The target was an anti-sigma factor from Amycolatopsis, or possibly one domain of it: MHAGDQRLHRLVTARSRNATTLRHVLTQWANAVELPDATTDAMALAAYEAMINVVTHAYPARADGPLELSAELRGNAVDVTVSDQGRWQPPAADPGPLHGRGLPLIHALSDRAEIAPGPEGTTVRMRWPVPPTPVRLRRETAQAR

The starting design was a 68-residue minibinder: PSEEEEEFYLKILRVLLRRAKESDNPERKKQLKAAFEDFFDEIISGHNVPESSLEEFLKIYEKVMEVQ

Structure prediction before any mutation:
């Protein structure tokens, strides 16, 4: 495993089809870096919910804007970040419904999640622990050889 | 919902159930069960789930109710 394979980065137009594609790309990356299946499933779904929030909420009235996905395996954890450059609007009179199953699902599907909305865009950072497993130990030994 | 959408919803429910069962933190278990129930309710109330699929959804729901 080369150092570049420990990171994934994609920049696409914020559209539902692209979010679906990136969910599959993230799953393929997770398999290539040998994440446990349970982590891969939770991570791909959490990232997808974050990307659907961008598609649905970040840009006004069918305007297309950027959707950025990053993932990195760091020691015993994987970090995933989903970012937009749109304008997140806080709920006016009540919390807006999150039709992509939104922030509660992101928090439920990740071990740690931080959502940072701002005037220049929203960033969702998510993290899962990756405990030492026989698969990861074998991969690290193979790389050292 | 299409069969693909139903499978996607079931996958989310299965992942939430697994995380709730595996968590050692009682408050985290409670949070995960609540997230499961909220999502399940949205699926059932927001979609016309075919009767042929309803059994699988109810089966998973019963499992989450057993999580302590």
């Amino acid at each position: 495993m080369h150092a570049g394979d420990q990171r994934l980065h994609r920049l696409v137009t914020a559209r539902s089809r692209n979010a679906t594609t990136l969910r599959h790309v993230l799953t393929q990356w997770a398999n290539a870096v040998e994440l446990p299946d349970a982590t891969t499933d939770a991570m791909a779904l959490a990232a997808y919910e974050a990307m659907i929030n961008v598609v649905t909420h970040a840009y006004p009235a069918r305007a297309d804007g950027p959707l950025e996905l990053s993932a990195e395996l760091r020691g015993n954890a994987v970090d995933v970040t989903v970012s937009d450059q749109g304008r997140w609007q806080p709920p006016a009179a009540d919390p807006g419904p999150l039709h992509g199953r939104g922030l509660p699902l992101i928090h439920a599907l990740s071990d740690r999640a931080e959502i940072a909305p701002g005037p220049e865009g929203t960033t969702v950072r998510m993290r899962w622990p990756v405990p030492p497993t026989p698969v990861r130990l074998r991969r690290e030994t193979a790389q050292a050889r | 919902p299409s069969e693909e959408e139903e499978e996607f919803y079931l996958k989310i429910l299965r992942v939430l159930l697994r995380r709730a069962k595996e968590s050692d933190n009682p408050e985290r278990k409670k949070q995960l069960k609540a997230a499961f129930e909220d999502f399940f309710d949205e699926i059932i109330s927001g979609h016309n789930v075919p009767e042929s699929s309803l059994e699988e959804f109810l089966k998973i729901y019963e499992k989450v109710m057993e999580v302590q």

The site on the target was mostly helical. Binder helix 1 lay along target R23, A38, A42, L45 and Y48 and reached A108, L109, loop residue S110 and strand residue D111. Binder helix 2 faced the target from R101 to S110. Nothing was measured in a laboratory: the structures and the effect of each replacement were all computed. Each mutant was compared with the baseline, the best design up to that point.

## Mutant 1: R19L

R19L, in helix 1, greatly reduced predicted binding. The arginine had formed hydrogen bonds to the backbone of target A108 and S110 and a salt bridge with D111. Leucine kept nonpolar contact with target A42 and L109 but could supply none of these polar interactions, which probably explained the loss.

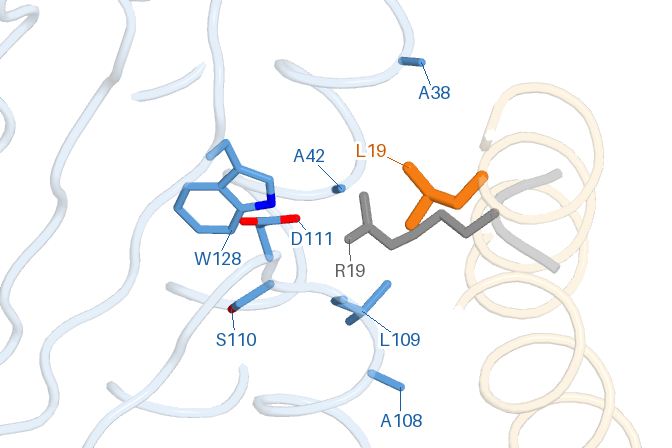
R19L near target A108, S110 and D111, with the old side chain gray, the new one orange and the target's residues blue. Here and below, any dashes link polar atoms that lie close in one sampled model; the discussion ignores those that don't recur across predictions.

## Mutant 2: F8W and I12H

F8W with I12H, both in helix 1, ranked far worse. Tryptophan met target R23, L45 and Y48 as phenylalanine had, and histidine stayed against L45 while adding a hydrogen bond to E49. Extra bulk, or a polar ring beside a leucine, may have outweighed that bond.

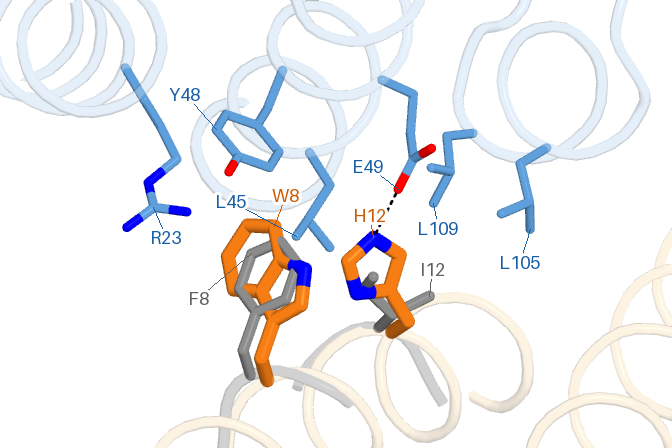
F8W and I12H beside target R23, L45, Y48 and E49.

## Mutant 3: R19N and R28V

Combining R19N with R28V in helix 2 made the design much less likely to bind, by the model. No reliable placement on the target emerged. Both arginines had donated hydrogen bonds to the backbone of the target's H107–S110 stretch; asparagine was probably too short to substitute, and valine's side chain has no donor.

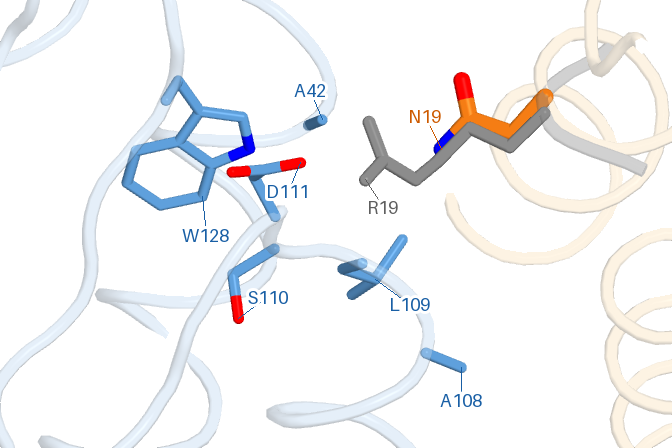
R19N near target A108, S110 and D111.

## Mutant 4: V15L and R28E

V15L and R28E were predicted to destabilize the complex severely. Valine in helix 1 had nestled among target A42, L45 and L109, whereas leucine reached only A42, and the binder shifted. Glutamate, ill suited to backbone carbonyls, lost the arginine's hydrogen bonds. Either replacement could have been responsible.

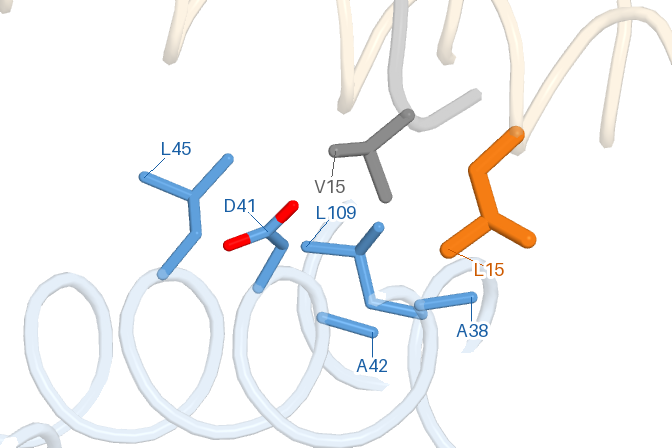
V15L among target A42, L45 and L109.

## Mutant 5: L16F and F39Y

L16F in helix 1 with F39Y in helix 2 was predicted to be highly damaging. Leucine had rested against target A108 and L109, but phenylalanine met L105 instead, suggesting a poor fit for the ring. Tyrosine retained target L105 and lost R101.

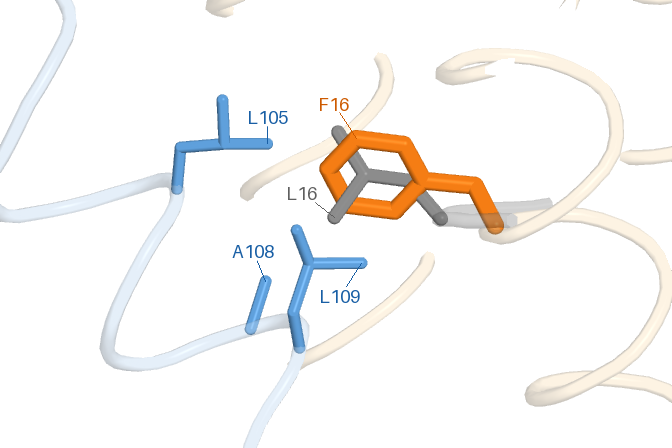
L16F beside target L105, A108 and L109.

## Mutant 6: L16D

With L16D alone, predicted binding fell sharply. The model could not dock this mutant with confidence. Burying a carboxylate against nonpolar target A108 and L109 would mean stripping away its water with little in return, a likely cause.

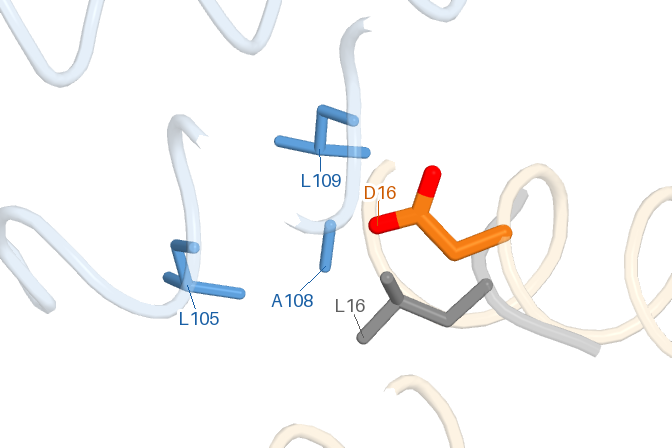
L16D, laid onto the baseline's pose, with target L105, A108 and L109.

## Mutant 7: F8A and R28I

The pair F8A and R28I ranked far below the baseline. Alanine only grazed target R23 and L45 and no longer reached Y48, while isoleucine gave up the hydrogen bonds to the target backbone. Nonpolar and polar contacts vanished together, so their costs could not be separated.

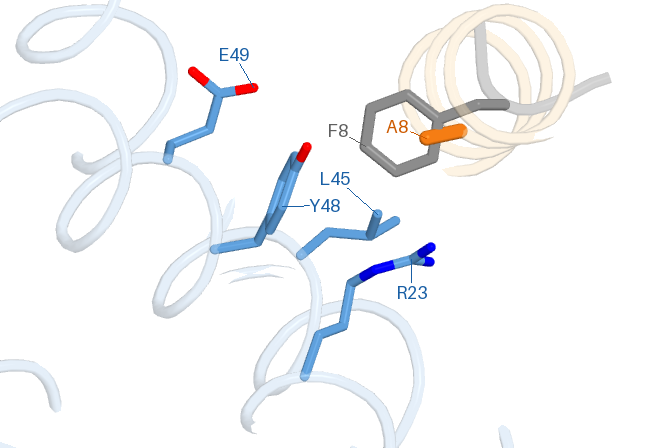
F8A facing target R23, L45 and Y48.

## Mutant 8: F39A

F39A left predicted binding essentially unchanged. The ring's contacts with target R101 and L105 disappeared, while binder K11 gained contact with target D41, and binder R28 with target A108. The ring apparently contributed little despite lying in the interface. The replacement was not retained.

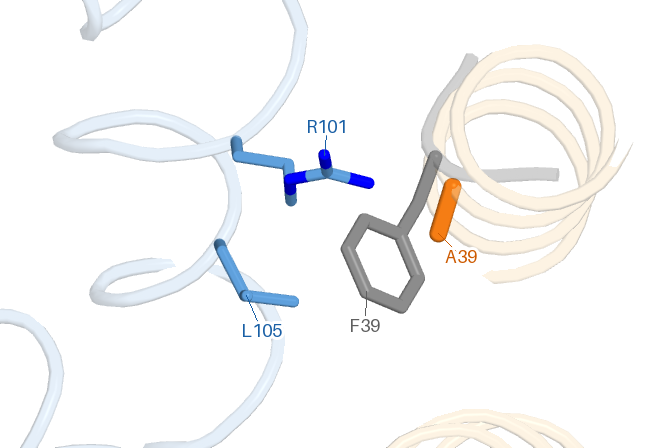
F39A opposite target R101 and L105.

## Mutant 9: R19G

R19G was predicted to destabilize the complex greatly. Glycine made no lasting contact with the target, forfeiting the hydrogen bonds, the salt bridge and the nonpolar contacts that leucine had preserved. Its flexibility may also have loosened helix 1.

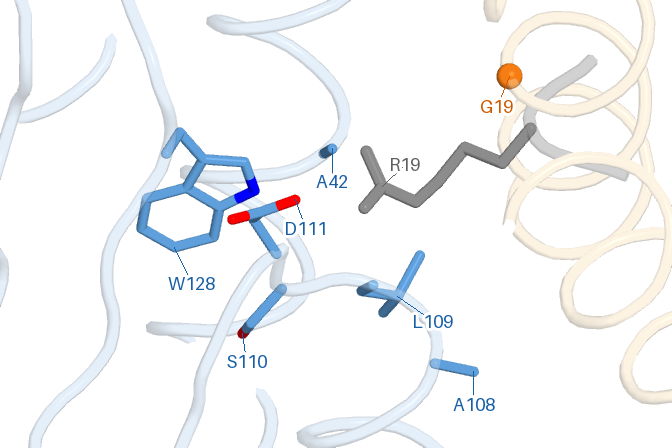
R19G near target A42, A108, L109, S110 and D111.

## Mutant 10: K11R and R19A

K11R with R19A, both in helix 1, reduced predicted binding. Lysine had only brushed target D41 and L45, and the new arginine brought its positive charge close to target R23. Alanine lost the polar interactions of position 19. The contacts did not explain why the penalty was milder than for earlier replacements there.

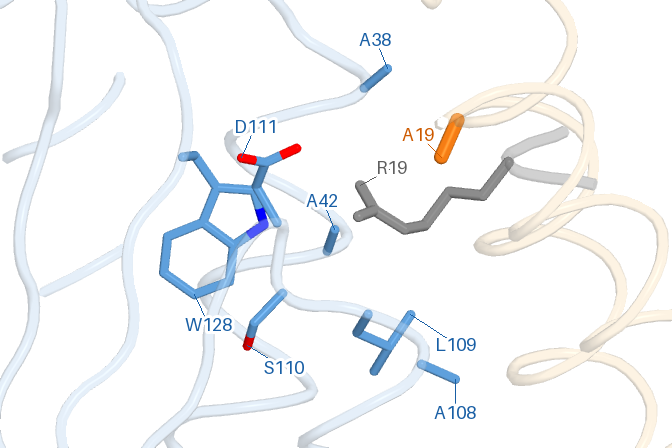
R19A with target A38, A108, S110 and D111.

## Mutant 11: F8N and F39I

The mutant carrying F8N and F39I ranked worse. Asparagine traded the ring's contacts with target R23, L45 and Y48 for a hydrogen bond to R23, and isoleucine met target L98 in place of R101 and L105. Since F39A had been tolerated, lost nonpolar surface at position 8 was the likelier cause, though unproven.

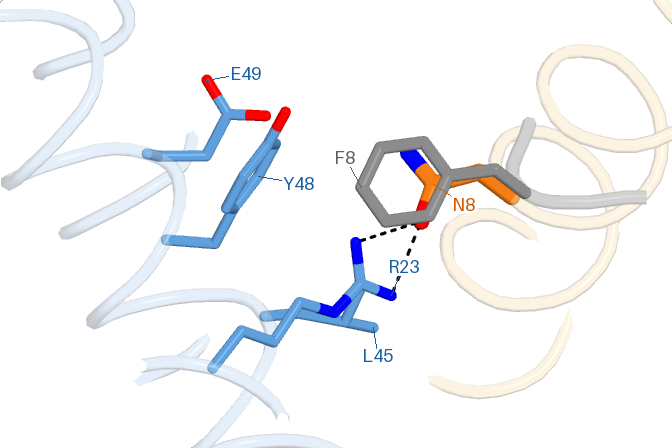
F8N beside target R23, L45 and Y48.

## Mutant 12: R28K and L32I

R28K and L32I, both in helix 2, improved predicted binding. Lysine kept the hydrogen bonds to the backbone of target H107 and S110, dropping the one to A108, and isoleucine lay against A108 as leucine had. Both preserved the original chemistry, but the contacts did not explain the gain or show which deserved credit. The pair entered the baseline.

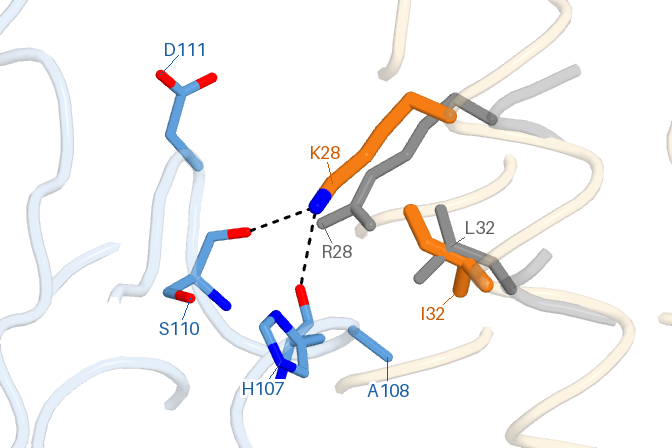
R28K and L32I beside target H107, A108 and S110.

## Mutant 13: F39M and E42Y

F39M with E42Y in helix 2 made the design less likely to bind, by the model. Methionine met target L98 and R101 but left L105. Tyrosine stayed against target R101, added H99 and formed a hydrogen bond to the backbone of P97. Meanwhile binder L16 slipped from target A108 to L105, which may have cost more than the new contacts returned.

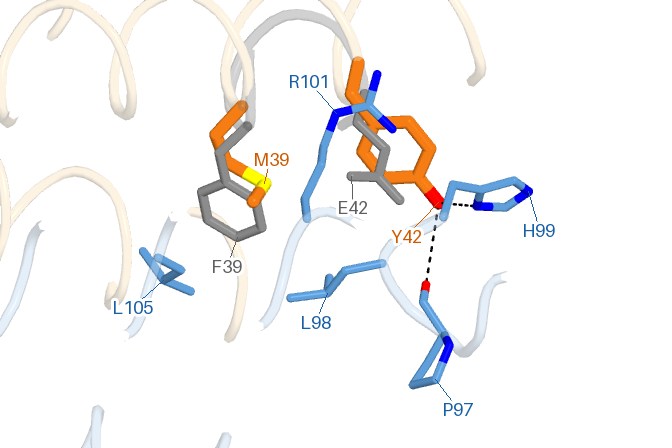
F39M and E42Y near target P97, L98, H99 and R101.

## Mutant 14: Y9A and E22A

Y9A and E22A, in helix 1, were predicted to be tolerated, ranking about level with the baseline. Tyrosine had made no consistent target contact and glutamate had only skimmed target A38, so there was presumably little to lose. Neither alanine was carried forward.

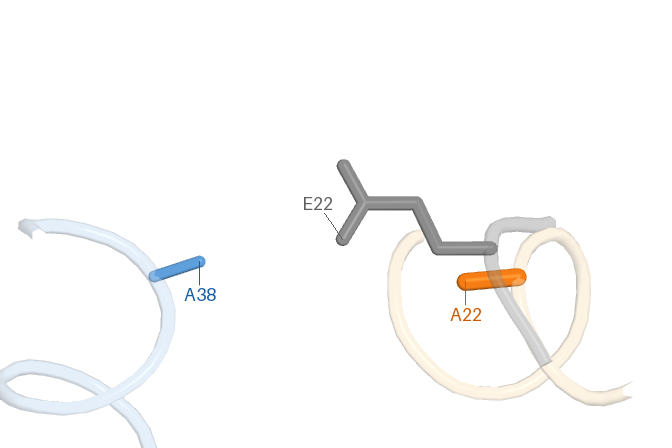
E22A near target A38.

## Mutant 15: F8L

F8L was predicted to stabilize the complex. Leucine kept contact with target Y48 while giving up the ring's contacts with R23 and L45. A medium-sized nonpolar side chain may have sat more comfortably here, although the contacts alone did not account for the improvement. F8L joined R28K and L32I in the baseline.

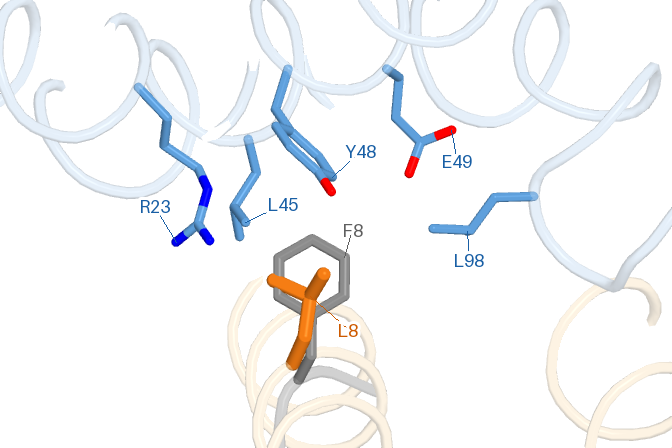
F8L beside target R23, L45 and Y48.

## Mutant 16: L16H and R18N

After L16H and R18N, in helix 1, predicted binding was greatly reduced. Histidine touched target L109 but not A108, and asparagine lost the arginine's contact with target A38. Binder V15 also parted from target L109. A polar ring may have disturbed this nonpolar patch, though R18N could have shared the blame.

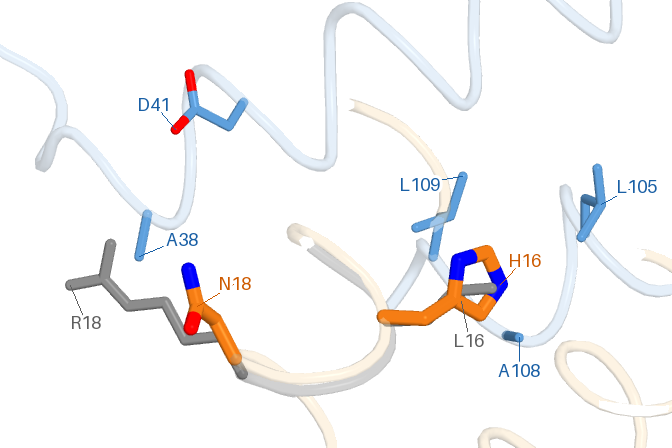
L16H and R18N with target A38, A108 and L109.

## Mutant 17: L16Y

L16Y ranked far worse than the baseline. No trustworthy bound arrangement was found. Taken with the phenylalanine, aspartate and histidine mutants, this suggested that the space against target A108 and L109 suited leucine's shape as well as its nonpolar character.

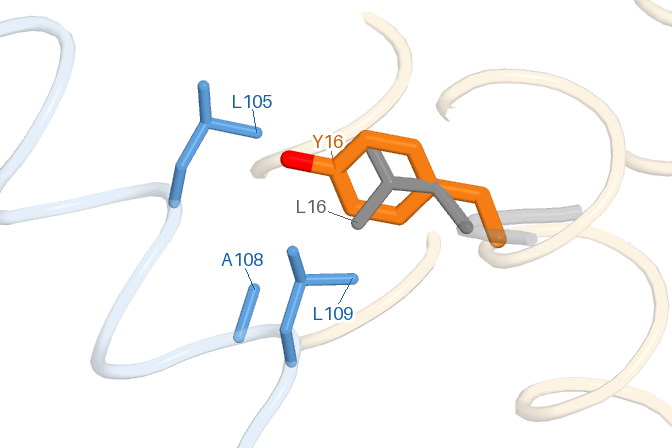
L16Y near target L105, A108 and L109.

## Mutant 18: V15R

V15R was predicted to be damaging. Arginine preserved contact with target A42, L45 and L109 and formed a salt bridge with D41. It also reached target A38, which binder R18 then lost. The salt bridge apparently did not repay the cost of fitting a long, charged side chain into a mainly nonpolar site.

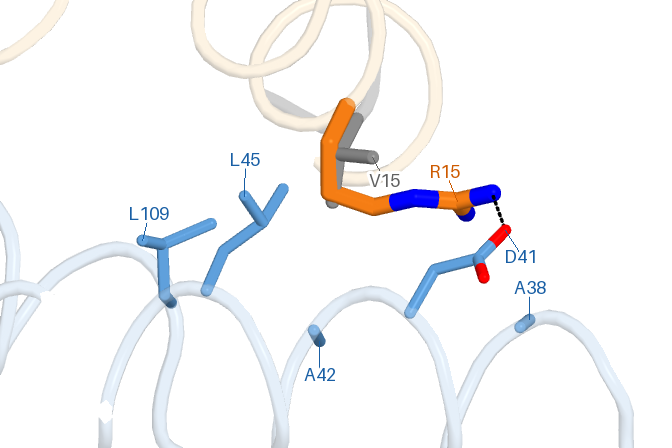
V15R among target A38, D41, A42, L45 and L109.

## The resulting design

The best design carried F8L, R28K and L32I, ranked better than the start and had a confidently predicted interface: PSEEEEELYLKILRVLLRRAKESDNPEKKKQIKAAFEDFFDEIISGHNVPESSLEEFLKIYEKVMEVQ

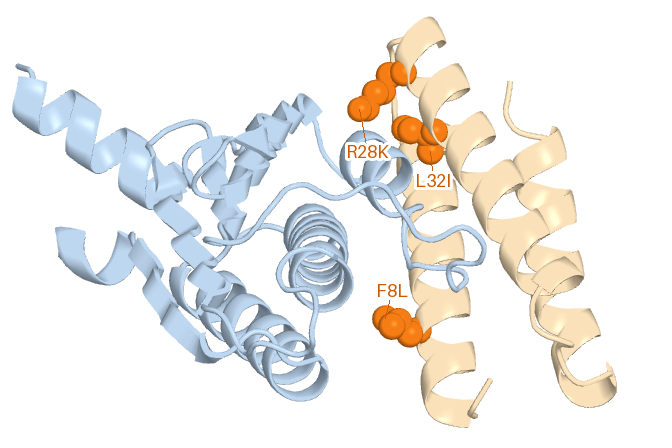
The whole final complex, with the target pale blue, the binder pale orange and the side chains that differ from the start as orange spheres.

The predictions favored a nonpolar stripe along binder helix 1: leucine at 8 against target Y48, isoleucine at 12 against L45, valine at 15 among A42, L45 and L109, and leucine at 16 against A108 and L109. Mutants with aromatic or polar residues at 16 all fared very poorly, and arginine at 15 was disfavored.

Beside that stripe, the predictions favored long, positively charged hydrogen-bond donors for the target's H107–S110 backbone. Every mutant lacking binder R19 ranked lower. In the final model it still bonded to target A108 and S110, although the D111 salt bridge was no longer evident. Lysine at binder position 28, paired with isoleucine at 32, ranked above the original pair, while nonpolar or acidic residues at 28 appeared only in heavily penalized double mutants.

Binder positions 9, 22 and 39 tolerated alanine and seemed to carry little of the interface. New polar contacts were not worth pursuing at the expense of the nonpolar stripe or the backbone hydrogen bonds, on which predicted binding appeared chiefly to rest.